Q: The target is an ArsR family DNA-binding transcriptional regulator: MPDPLRAFADPTRRALLTELRVRDGQTLFELCTRLAQHHGLTPTRQAVSQHLDVLAEAGLVDRHKVGRTLVHHLDLTPLRQALAPWADLLQPDDAHPEEHREDPPDEHPCR

The starting antibody Fv is: VH: QVQLVQSGAEVKKPGASVKVSCKASGYTIANYFTHWVRQAPGQGLEWMGYILAGNGLTKYNEKFRGKATMTSDTSASTAYMELSSLRSDDTAVYYCARPSDDTEYLGYWGQGTTVTVSS VL: DIVMTQSPSTLSASVGDRVTITCKASQDIDKFLAWYQQKPGKAPKLLISDADYLESGVPSRFSGSGSGTEFTLTISSLQPDDFATYFCQQNYSYPFTFGQGTKLEIK

Predicted complex (target, then binder):
């Protein structure tokens, strides 16, 4: 079973997900161009295709044929589900919610 | 109508440099890679590299790194390739080319620029 | 670099013949291969993308096949307009490389 966190760990795959979040429904050619335009990345068409395969196997990309090409769509649901158990860890320290547990009053320092 | 028109033939002496231009029309040059390919007389084709005119990002075949410098001017819709320290074995036809829509294969080509280096 | 080796280097054939040109890659390149036609004094013309996809405007007598390391370009019934030099090209990895060319001479 492909792990969405492992799929997300690669910088090129993160760039691909970012591009699909900006504009959904892109071809391999469009994604290759946008990696160069916005991220300074020039992987080969074959390398990007392999990255998209990994993302698709992890459920982060859905794709279908339009004419001769595959069009890729973003689905972040598996990543959100994988990160949900870690929500507290991801909070900034000064933004971490105070616990609303009650300290027993008779345990306060005296005085 | 996508069209790539290159600058005219050049005759140079060894040690000189030359700058070949490739003017694009019928599309926005900033949105496509412009590739450079050379062909020595009676020889095959060699991929030299490409430039993305919008941000100047380049990729060179390492054989030509230091020899070729690719630049672009998006306001002039033109890509350039400069060859430095010319030698007689730099004599060739130099093509610019652009991928077909939806592929990285080169569907649109300039007419070629012949560069002749002779002593 | 991935070396692309074409065979034969020169091929003589008659109008109406079925001709086959082969291209061998020095490593597995999946289907990331194109075929180009070049006539004397002209720029190359893209014929086939991704090993077997016939580009728009290219006559149906041209076809491509193969994957991995061996690829073929076939012309099913040779026409006078088909004499040219043919090149394969891989875009699997940098640098992109071409085969040395096959000159097709028509008699």
């Amino acid at each position: 079973m492909p792990d969405p966190l492992r799929a997300f760990a690669d910088p090129t795959r993160r760039a691909l997900l970012t591009e699909l979040r900006v504009r959904d429904g892109q071809t391999l050619f469009e994604l290759c161009t946008r990696l160069a335009q916005h991220h300074g990345l020039t992987p080969t068409r074959q390398a990007v295709s392999q990255h998209l395969d990994v993302l698709a196997e992890a459920g982060l990309v859905d794709r279908h044929k339009v004419g001769r090409t595959l069009v890729h769509h973003l689905d972040l649901t598996p990543l959100r589900q994988a990160l949900a158990p870690w929500a507290d860890l991801l909070q900034p320290d000064d933004a971490h919610p105070e616990e609303h547990r009650e300290d027993p009053p008779d345990e306060h320092p005296c005085r | 109508q996508v069209q790539l028109v290159q600058s005219g033939a050049e005759v140079k002496k060894p040690g000189a440099s030359v700058k070949v231009s490739c003017k694009a029309s019928g599309y926005t040059i900033a949105n496509y890679f412009t590739h450079w390919v050379r062909q020595a007389p009676g020889q095959g084709l060699e991929w030299m590299g490409y430039i993305l005119a919008g941000n100047g990002l380049t990729k060179y075949n390492e054989k030509f790194r230091g020899k070729a410098t690719m630049t672009s001017d998006t306001s002039a819709s033109t890509a350039y390739m400069e060859l430095s320290s010319l030698r007689s074995d730099d004599t060739a036809v130099y093509y610019c080319a652009r991928p077909s829509d939806d592929t990285e294969y080169l569907g649109y080509w300039g007419q070629g620029t012949t560069v002749t280096v002779s002593s | 670099d991935i070396v692309m080796t074409q065979s034969p280097s020169t091929l003589s054939a008659s109008v109406g013949d079925r001709v086959t040109i082969t291209c061998k890659a020095s490593q597995d390149i999946d289907k990331f291969l194109a075929w180009y036609q070049q006539k004397p004094g002209k720029a190359p013309k893209l014929l086939i993308s991704d090993a077997d996809y016939l580009e728009s405007g290219v006559p149906s007598r041209f076809s491509g096949s193969g994957s991995g390391t061996e690829f073929t370009l076939t012309i099913s019934s040779l026409q006078p307009d088909d004499f040219a030099t043919y090149f394969c090209q891989q875009n699997y990895s940098y640098p992109f490389t071409f085969g040395q060319g096959t000159k097709l001479e028509i008699k």

A: All structures and binding effects here are computed predictions, and none has been tested experimentally.

Q: With sequential numbering, H: and L: for the antibody's heavy and light chains, and no prefix for the target, what do H:p.Phe33Ser, H:p.Leu52Tyr and H:p.Asn55Glu do together?

A: Predicted affinity decreases sharply, so the start remains the baseline. There, H:Phe33 in CDR-H1 rests on Thr33 and Ala36 of a target helix. In CDR-H2, H:Leu52 covers Ala36 and Gln37, while H:Asn55 hydrogen-bonds to their backbone. The mutant cannot be placed reliably, but losing a ring while adding bulk and charge nearby plausibly spoils this fit.

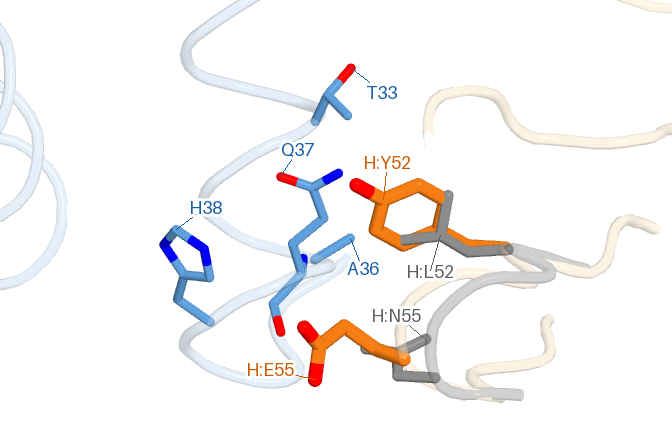
H:p.Leu52Tyr and H:p.Asn55Glu are overlaid on the baseline pose near Thr33, Ala36, Gln37 and His38, with old side chains gray, new ones orange and target residues blue. Each close-up shows one of several predicted models, with close polar atoms joined by dashes; the text goes by what most predictions agree on, which may be fewer bonds.

Q: What about H:p.Asp102Ile with H:p.Glu104Asp, in CDR-H3?

A: This mutant is predicted to bind better and becomes the baseline. H:Asp102 touches Thr69, whereas isoleucine also reaches Arg68. H:Glu104 lies against Arg45, and the shorter aspartate keeps that contact while adding a salt bridge. Broader nonpolar packing, a better placed charge or both may account for the gain.

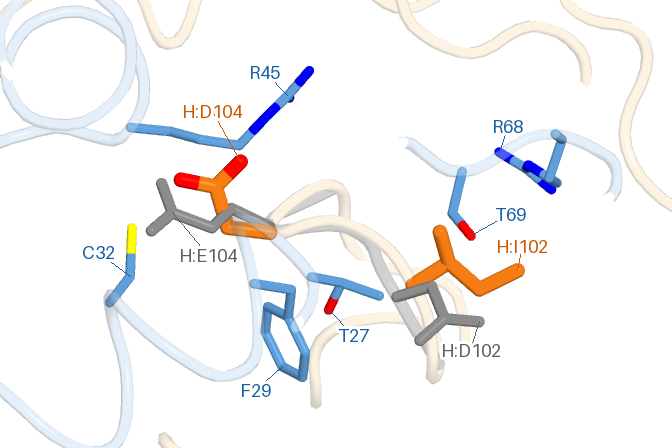
H:p.Asp102Ile and H:p.Glu104Asp appear with Thr27, Phe29, Cys32, Arg45, Arg68 and Thr69.

Q: How do H:p.Pro99Trp, L:p.Tyr53Trp and L:p.Tyr92Gln fare?

A: They bring a large predicted loss and are dropped. In the baseline, H:Pro99 meets Phe29, L:Tyr53 leans on Arg68, and L:Tyr92 touches Gln46 while its backbone hydrogen-bonds to Thr44. No dependable pose emerges, so crowding by the bulky tryptophans is only a possibility.

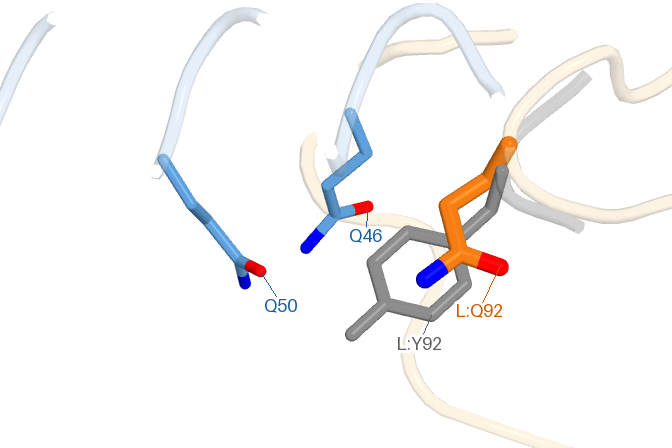
L:p.Tyr92Gln is shown beside Gln46 and Gln50.

Q: And H:p.Asn31Thr, H:p.Tyr50Phe and H:p.Thr103Tyr?

A: The modelled interaction gets stronger, and all three carry forward. Either residue at H:31 only grazes Thr33 and Gln37. H:Phe50 sits on Thr42 as the tyrosine does, without the hydroxyl. H:Tyr103 keeps threonine's faint contacts with Phe29 and Arg68 and adds one with Arg45. These small differences do not clearly explain the result.

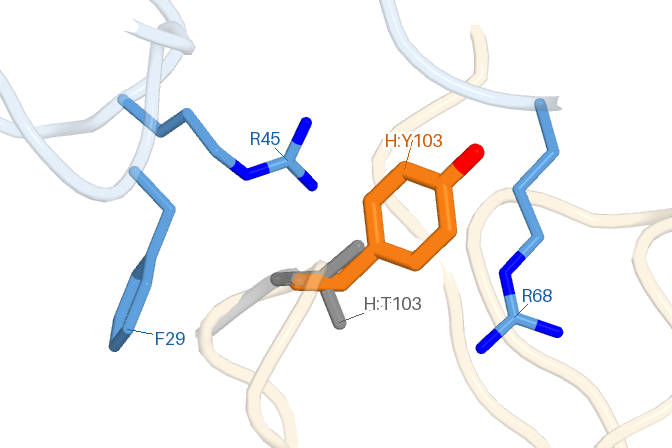
H:p.Thr103Tyr is drawn with Phe29, Arg45 and Arg68.

Q: What if H:p.Tyr103Thr restores the threonine, alongside L:p.Phe32Tyr?

A: Predicted affinity increases, making this the baseline. H:Thr103 now settles against Arg45, which the tyrosine only skims. In CDR-L1, L:Tyr32 retains phenylalanine's contacts with Arg45 and Gln46. Its hydroxyl may suit these polar neighbours, though no new hydrogen bond appears and neither substitution is isolated.

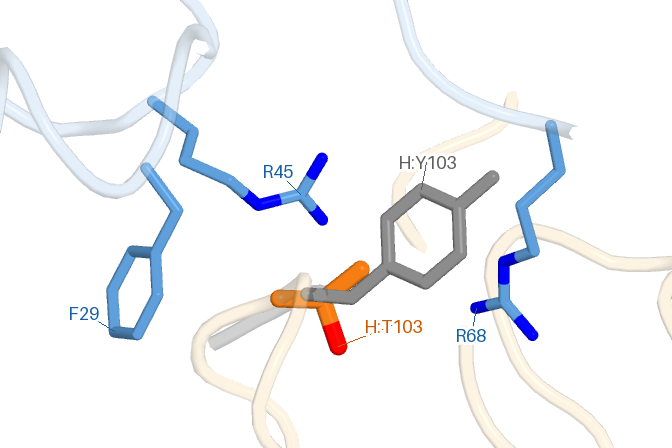
H:p.Tyr103Thr appears among Phe29, Arg45 and Arg68.

Q: What comes of H:p.Thr31Asn with H:p.Gly107Leu?

A: The pair is predicted to be beneficial and joins the baseline. The restored H:Asn31 remains marginal to Thr33 and Gln37, and neither glycine nor leucine at H:107 makes lasting contact with the target. Leucine might restrict the flexibility of CDR-H3, but the contacts themselves offer no explanation.

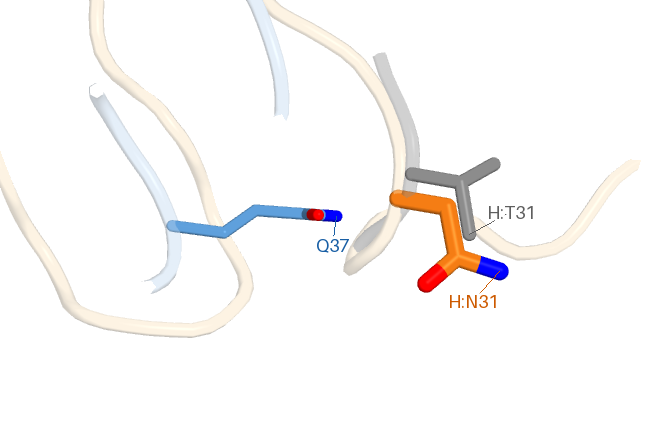
H:p.Thr31Asn is shown near Gln37.

Q: How about H:p.Phe50Tyr and H:p.Thr103Gly?

A: This mutant is predicted to bind far worse, so the baseline stands. The ring at H:50 still meets Thr42, but H:Gly103 only brushes Arg45 and Phe29. Although H:Tyr105 gains packing against Arg45, H:Phe33 and H:Asp104 lose Phe29, and H:Ile102 loses Thr69. Glycine may loosen the loop, with the added hydroxyl's share unresolved.

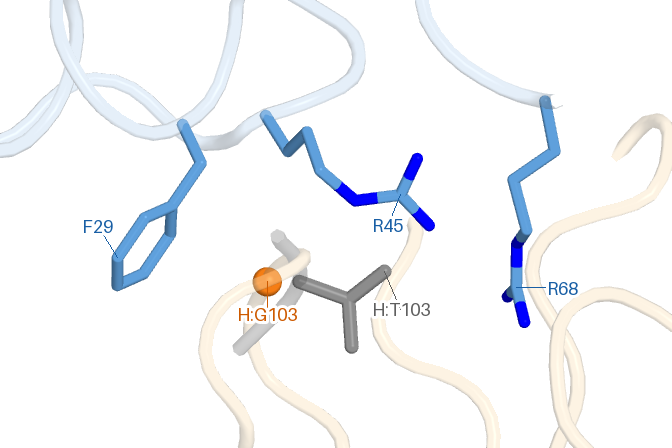
H:p.Thr103Gly is pictured with Phe29, Arg45 and Arg68.

Q: What happens with H:p.Leu57Phe and H:p.Ile102Val?

A: The modelled interaction gets much weaker, and neither is kept. H:Leu57 fits against Ala36, Gly40 and Thr42, whereas phenylalanine misses Thr42. H:Val102 still reaches Arg68 and Thr69, with one carbon fewer. A flat ring may fit less well than branched leucine, or valine may bury too little surface.

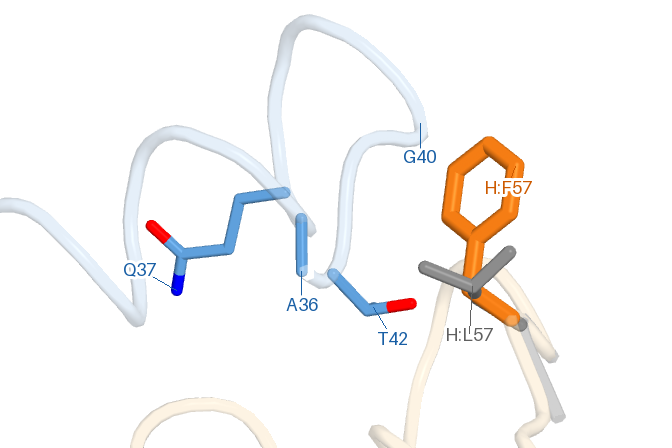
H:p.Leu57Phe is drawn beside Ala36, Gln37, Gly40 and Thr42.

Q: And H:p.Phe50Tyr combined with H:p.Tyr105Thr and L:p.Tyr94Leu?

A: The set is predicted to be strongly deleterious and is left behind. In the baseline, H:Phe50 contacts Thr42, H:Tyr105 hydrogen-bonds to Arg45, and L:Tyr94 in CDR-L3 bonds to the Thr42 backbone while resting on Thr44. The mutant's pose is uncertain, but leucine's side chain cannot hydrogen-bond, and threonine probably lacks tyrosine's reach.

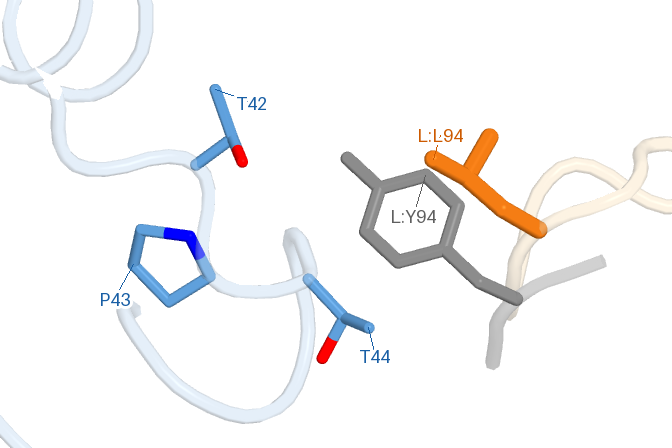
L:p.Tyr94Leu appears with Thr42, Pro43 and Thr44.

Q: What do H:p.Phe33Asp and L:p.Tyr94Arg do?

A: Predicted affinity decreases steeply, leaving the baseline unchanged. H:Phe33 spans Phe29, Thr33 and Ala36, a largely nonpolar patch where aspartate would probably be costly to bury. Arginine is also unlikely to copy the fit of L:Tyr94 against Thr42 and Thr44. Both readings are inferences, since the new contacts cannot be established.

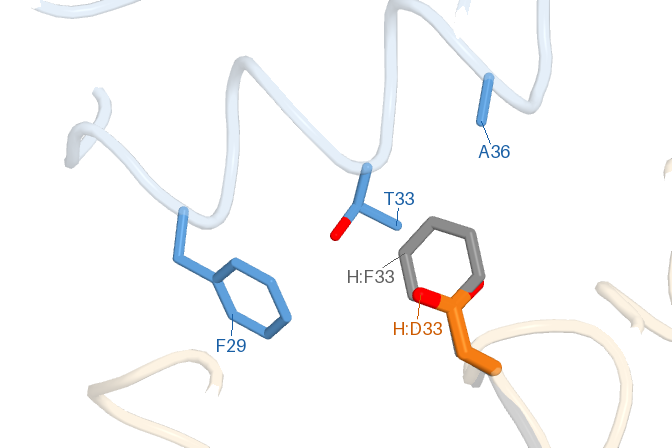
H:p.Phe33Asp is overlaid on the baseline pose by Phe29, Thr33 and Ala36.

Q: What about H:p.Ser100Leu with L:p.Asp50Tyr?

A: A large predicted loss rules out the pair. H:Ser100 scarcely reaches Phe29, while L:Asp50 in CDR-L2 forms a salt bridge with Arg45. The model gives no trustworthy arrangement for the mutant, but tyrosine removes that negative charge, and either larger side chain could crowd the site.

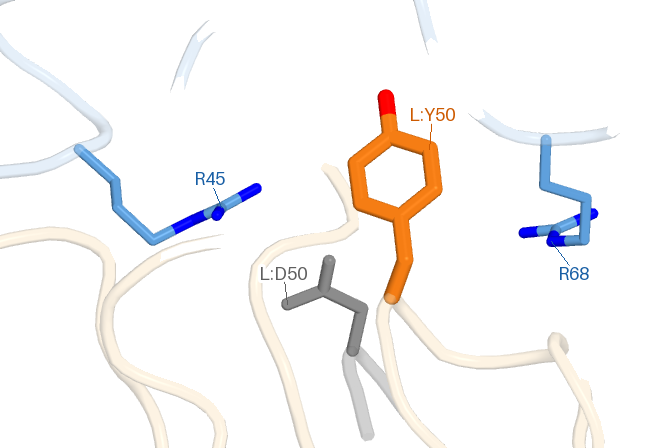
L:p.Asp50Tyr is shown with Arg45 and Arg68.

Q: How does H:p.Pro99Val do with L:p.Tyr94Arg?

A: The mutant is predicted to bind much worse and is set aside. It replaces the proline against Phe29 and the tyrosine holding Thr42 and Thr44, and its own placement is unresolved. The recurring losses cast suspicion on changing L:Tyr94, although removing proline's backbone constraint could also reshape CDR-H3.

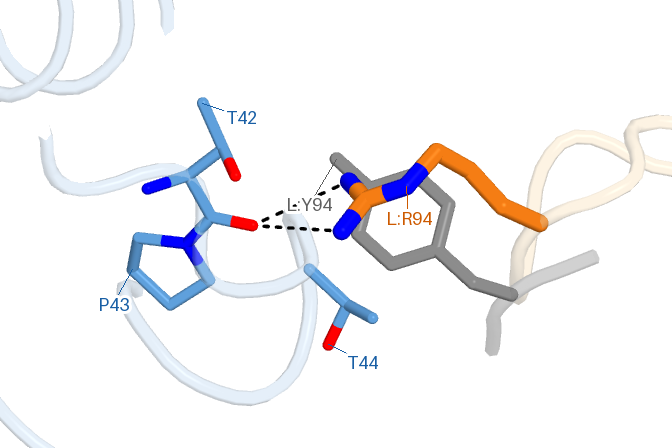
L:p.Tyr94Arg is pictured near Thr42, Pro43 and Thr44.

Q: And H:p.Phe33Leu with H:p.Thr103Gln?

A: The modelled interaction gets far weaker, so the baseline holds. H:Leu33 keeps no stable hold on the patch that phenylalanine covers, suggesting that hydrophobicity alone is insufficient there. H:Gln103 trades threonine's packing against Arg45 for glancing contacts with Phe29, Arg45 and Arg68. Elsewhere, H:Ile102 loses Thr69, H:Asp104 loses Phe29, and a salt bridge between L:Glu55 and Arg68 disappears.

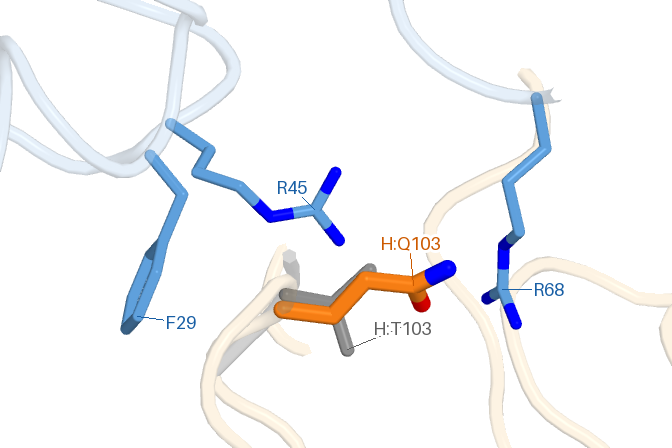
H:p.Thr103Gln is drawn among Phe29, Arg45 and Arg68.

Q: What follows from L:p.Asp50Ser and L:p.Tyr53Asn?

A: Predicted affinity decreases greatly, and both are discarded. Neither smaller, neutral replacement engages the target consistently, so the L:Asp50 salt bridge to Arg45 and the L:Tyr53 contact with Arg68 are gone. H:Phe33 also loses Phe29, H:Ile102 loses Arg68, and H:Thr103 loses Arg45. CDR-L2 may therefore help position the arginines for the heavy chain.

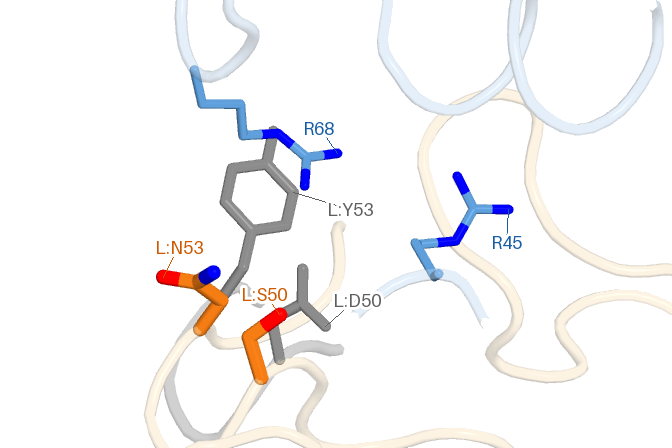
L:p.Tyr53Asn and L:p.Asp50Ser appear beside Arg45 and Arg68.

Q: What about H:p.Leu57Glu, L:p.Ser49Ala and L:p.Tyr94Arg?

A: Together they are predicted to be highly deleterious, and none carries forward. Glutamate would put a charge where H:Leu57 nestles against Ala36, Gly40 and Thr42, while arginine again replaces the tyrosine bonded to Thr42. The framework residue L:Ser49 only grazes Arg68. With three changes and no reliable pose, the cause remains open.

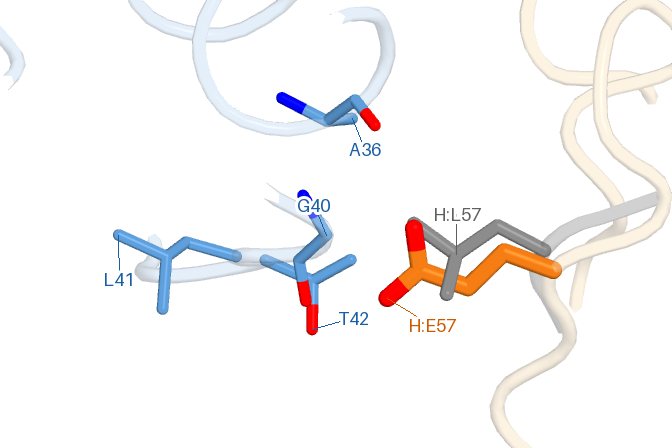
H:p.Leu57Glu is overlaid on the baseline pose near Ala36, Gly40, Leu41 and Thr42.

Q: How do H:p.Thr103Gly and L:p.Tyr92Glu compare with the baseline?

A: They give a large predicted loss and are not retained. L:Glu92 preserves tyrosine's backbone hydrogen bond to Thr44 and its contact with Gln46. H:Gly103, however, only skims Arg45 and Phe29, and once more H:Phe33 and H:Asp104 lose their packing against Phe29.

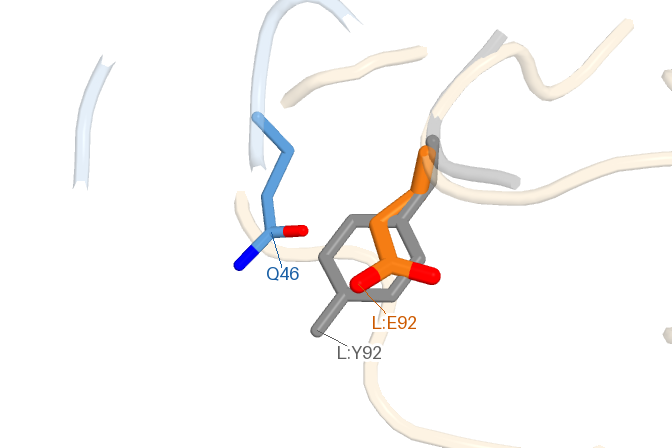
L:p.Tyr92Glu is shown next to Gln46.

Q: And if L:p.Tyr92Glu accompanies L:p.Asn91Thr instead?

A: This is predicted to be neutral, and the baseline stays. Either residue at L:91 lightly touches Thr44 and Arg45, and L:Glu92 again keeps tyrosine's contacts, as suits a hydrogen bond made through the backbone. Glutamate thus appears tolerated, which points to H:Gly103 as the likelier cause of the preceding loss.

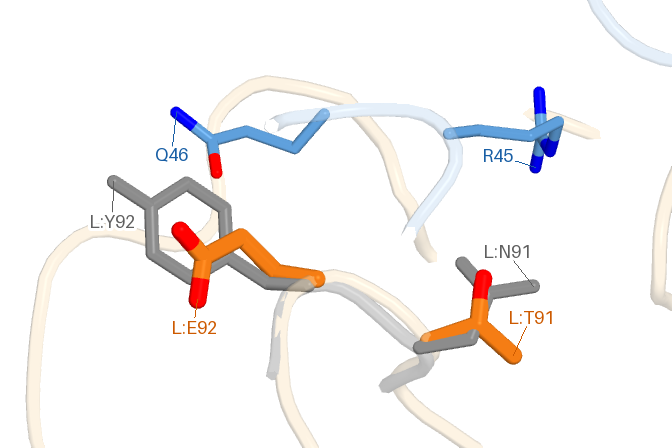
L:p.Tyr92Glu and L:p.Asn91Thr are drawn with Arg45 and Gln46.

Q: Which design ranks highest overall?

A: The current baseline, which is predicted to bind far better than the start. It carries H:p.Tyr50Phe, H:p.Asp102Ile, H:p.Glu104Asp, H:p.Gly107Leu and L:p.Phe32Tyr, and its interface is modelled with confidence.

Its sequence is: VH: QVQLVQSGAEVKKPGASVKVSCKASGYTIANYFTHWVRQAPGQGLEWMGFILAGNGLTKYNEKFRGKATMTSDTSASTAYMELSSLRSDDTAVYYCARPSDITDYLLYWGQGTTVTVSS VL: DIVMTQSPSTLSASVGDRVTITCKASQDIDKYLAWYQQKPGKAPKLLISDADYLESGVPSRFSGSGSGTEFTLTISSLQPDDFATYFCQQNYSYPFTFGQGTKLEIK

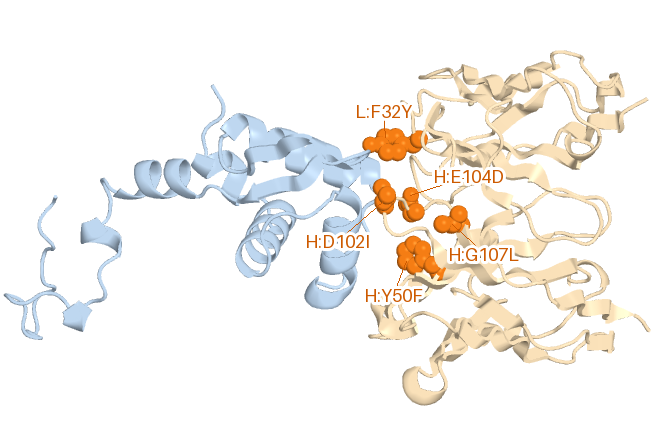
The whole complex shows the target in pale blue and the antibody in pale orange, with side chains that differ from the start as orange spheres.

Q: What does this target want from a binder?

A: The predictions favor acidic partners and close packing around its two interface arginines. Arg45 takes salt bridges from H:Asp104 and L:Asp50, a hydrogen bond from H:Tyr105, and packing from H:Thr103 and L:Tyr32. Arg68 pairs with L:Glu55 and lies against aromatic L:Tyr53 and nonpolar H:Ile102.

Along the helical surface from Phe29 to Gln37, they favor aromatic H:Phe33, compact H:Pro99 and leucines at H:52 and H:57, with H:Asn55 bonding to the target backbone. The loop around Thr42 suits H:Phe50 and the ring and hydroxyl of L:Tyr94, while L:92 seems more permissive.

Because the substitutions come in groups, individual preferences remain inferences. Still, the predictions argue against charges at H:33 or H:57, glycine at H:103, extra bulk at H:99 or H:100, and giving up L:Asp50, L:Tyr53 or L:Tyr94.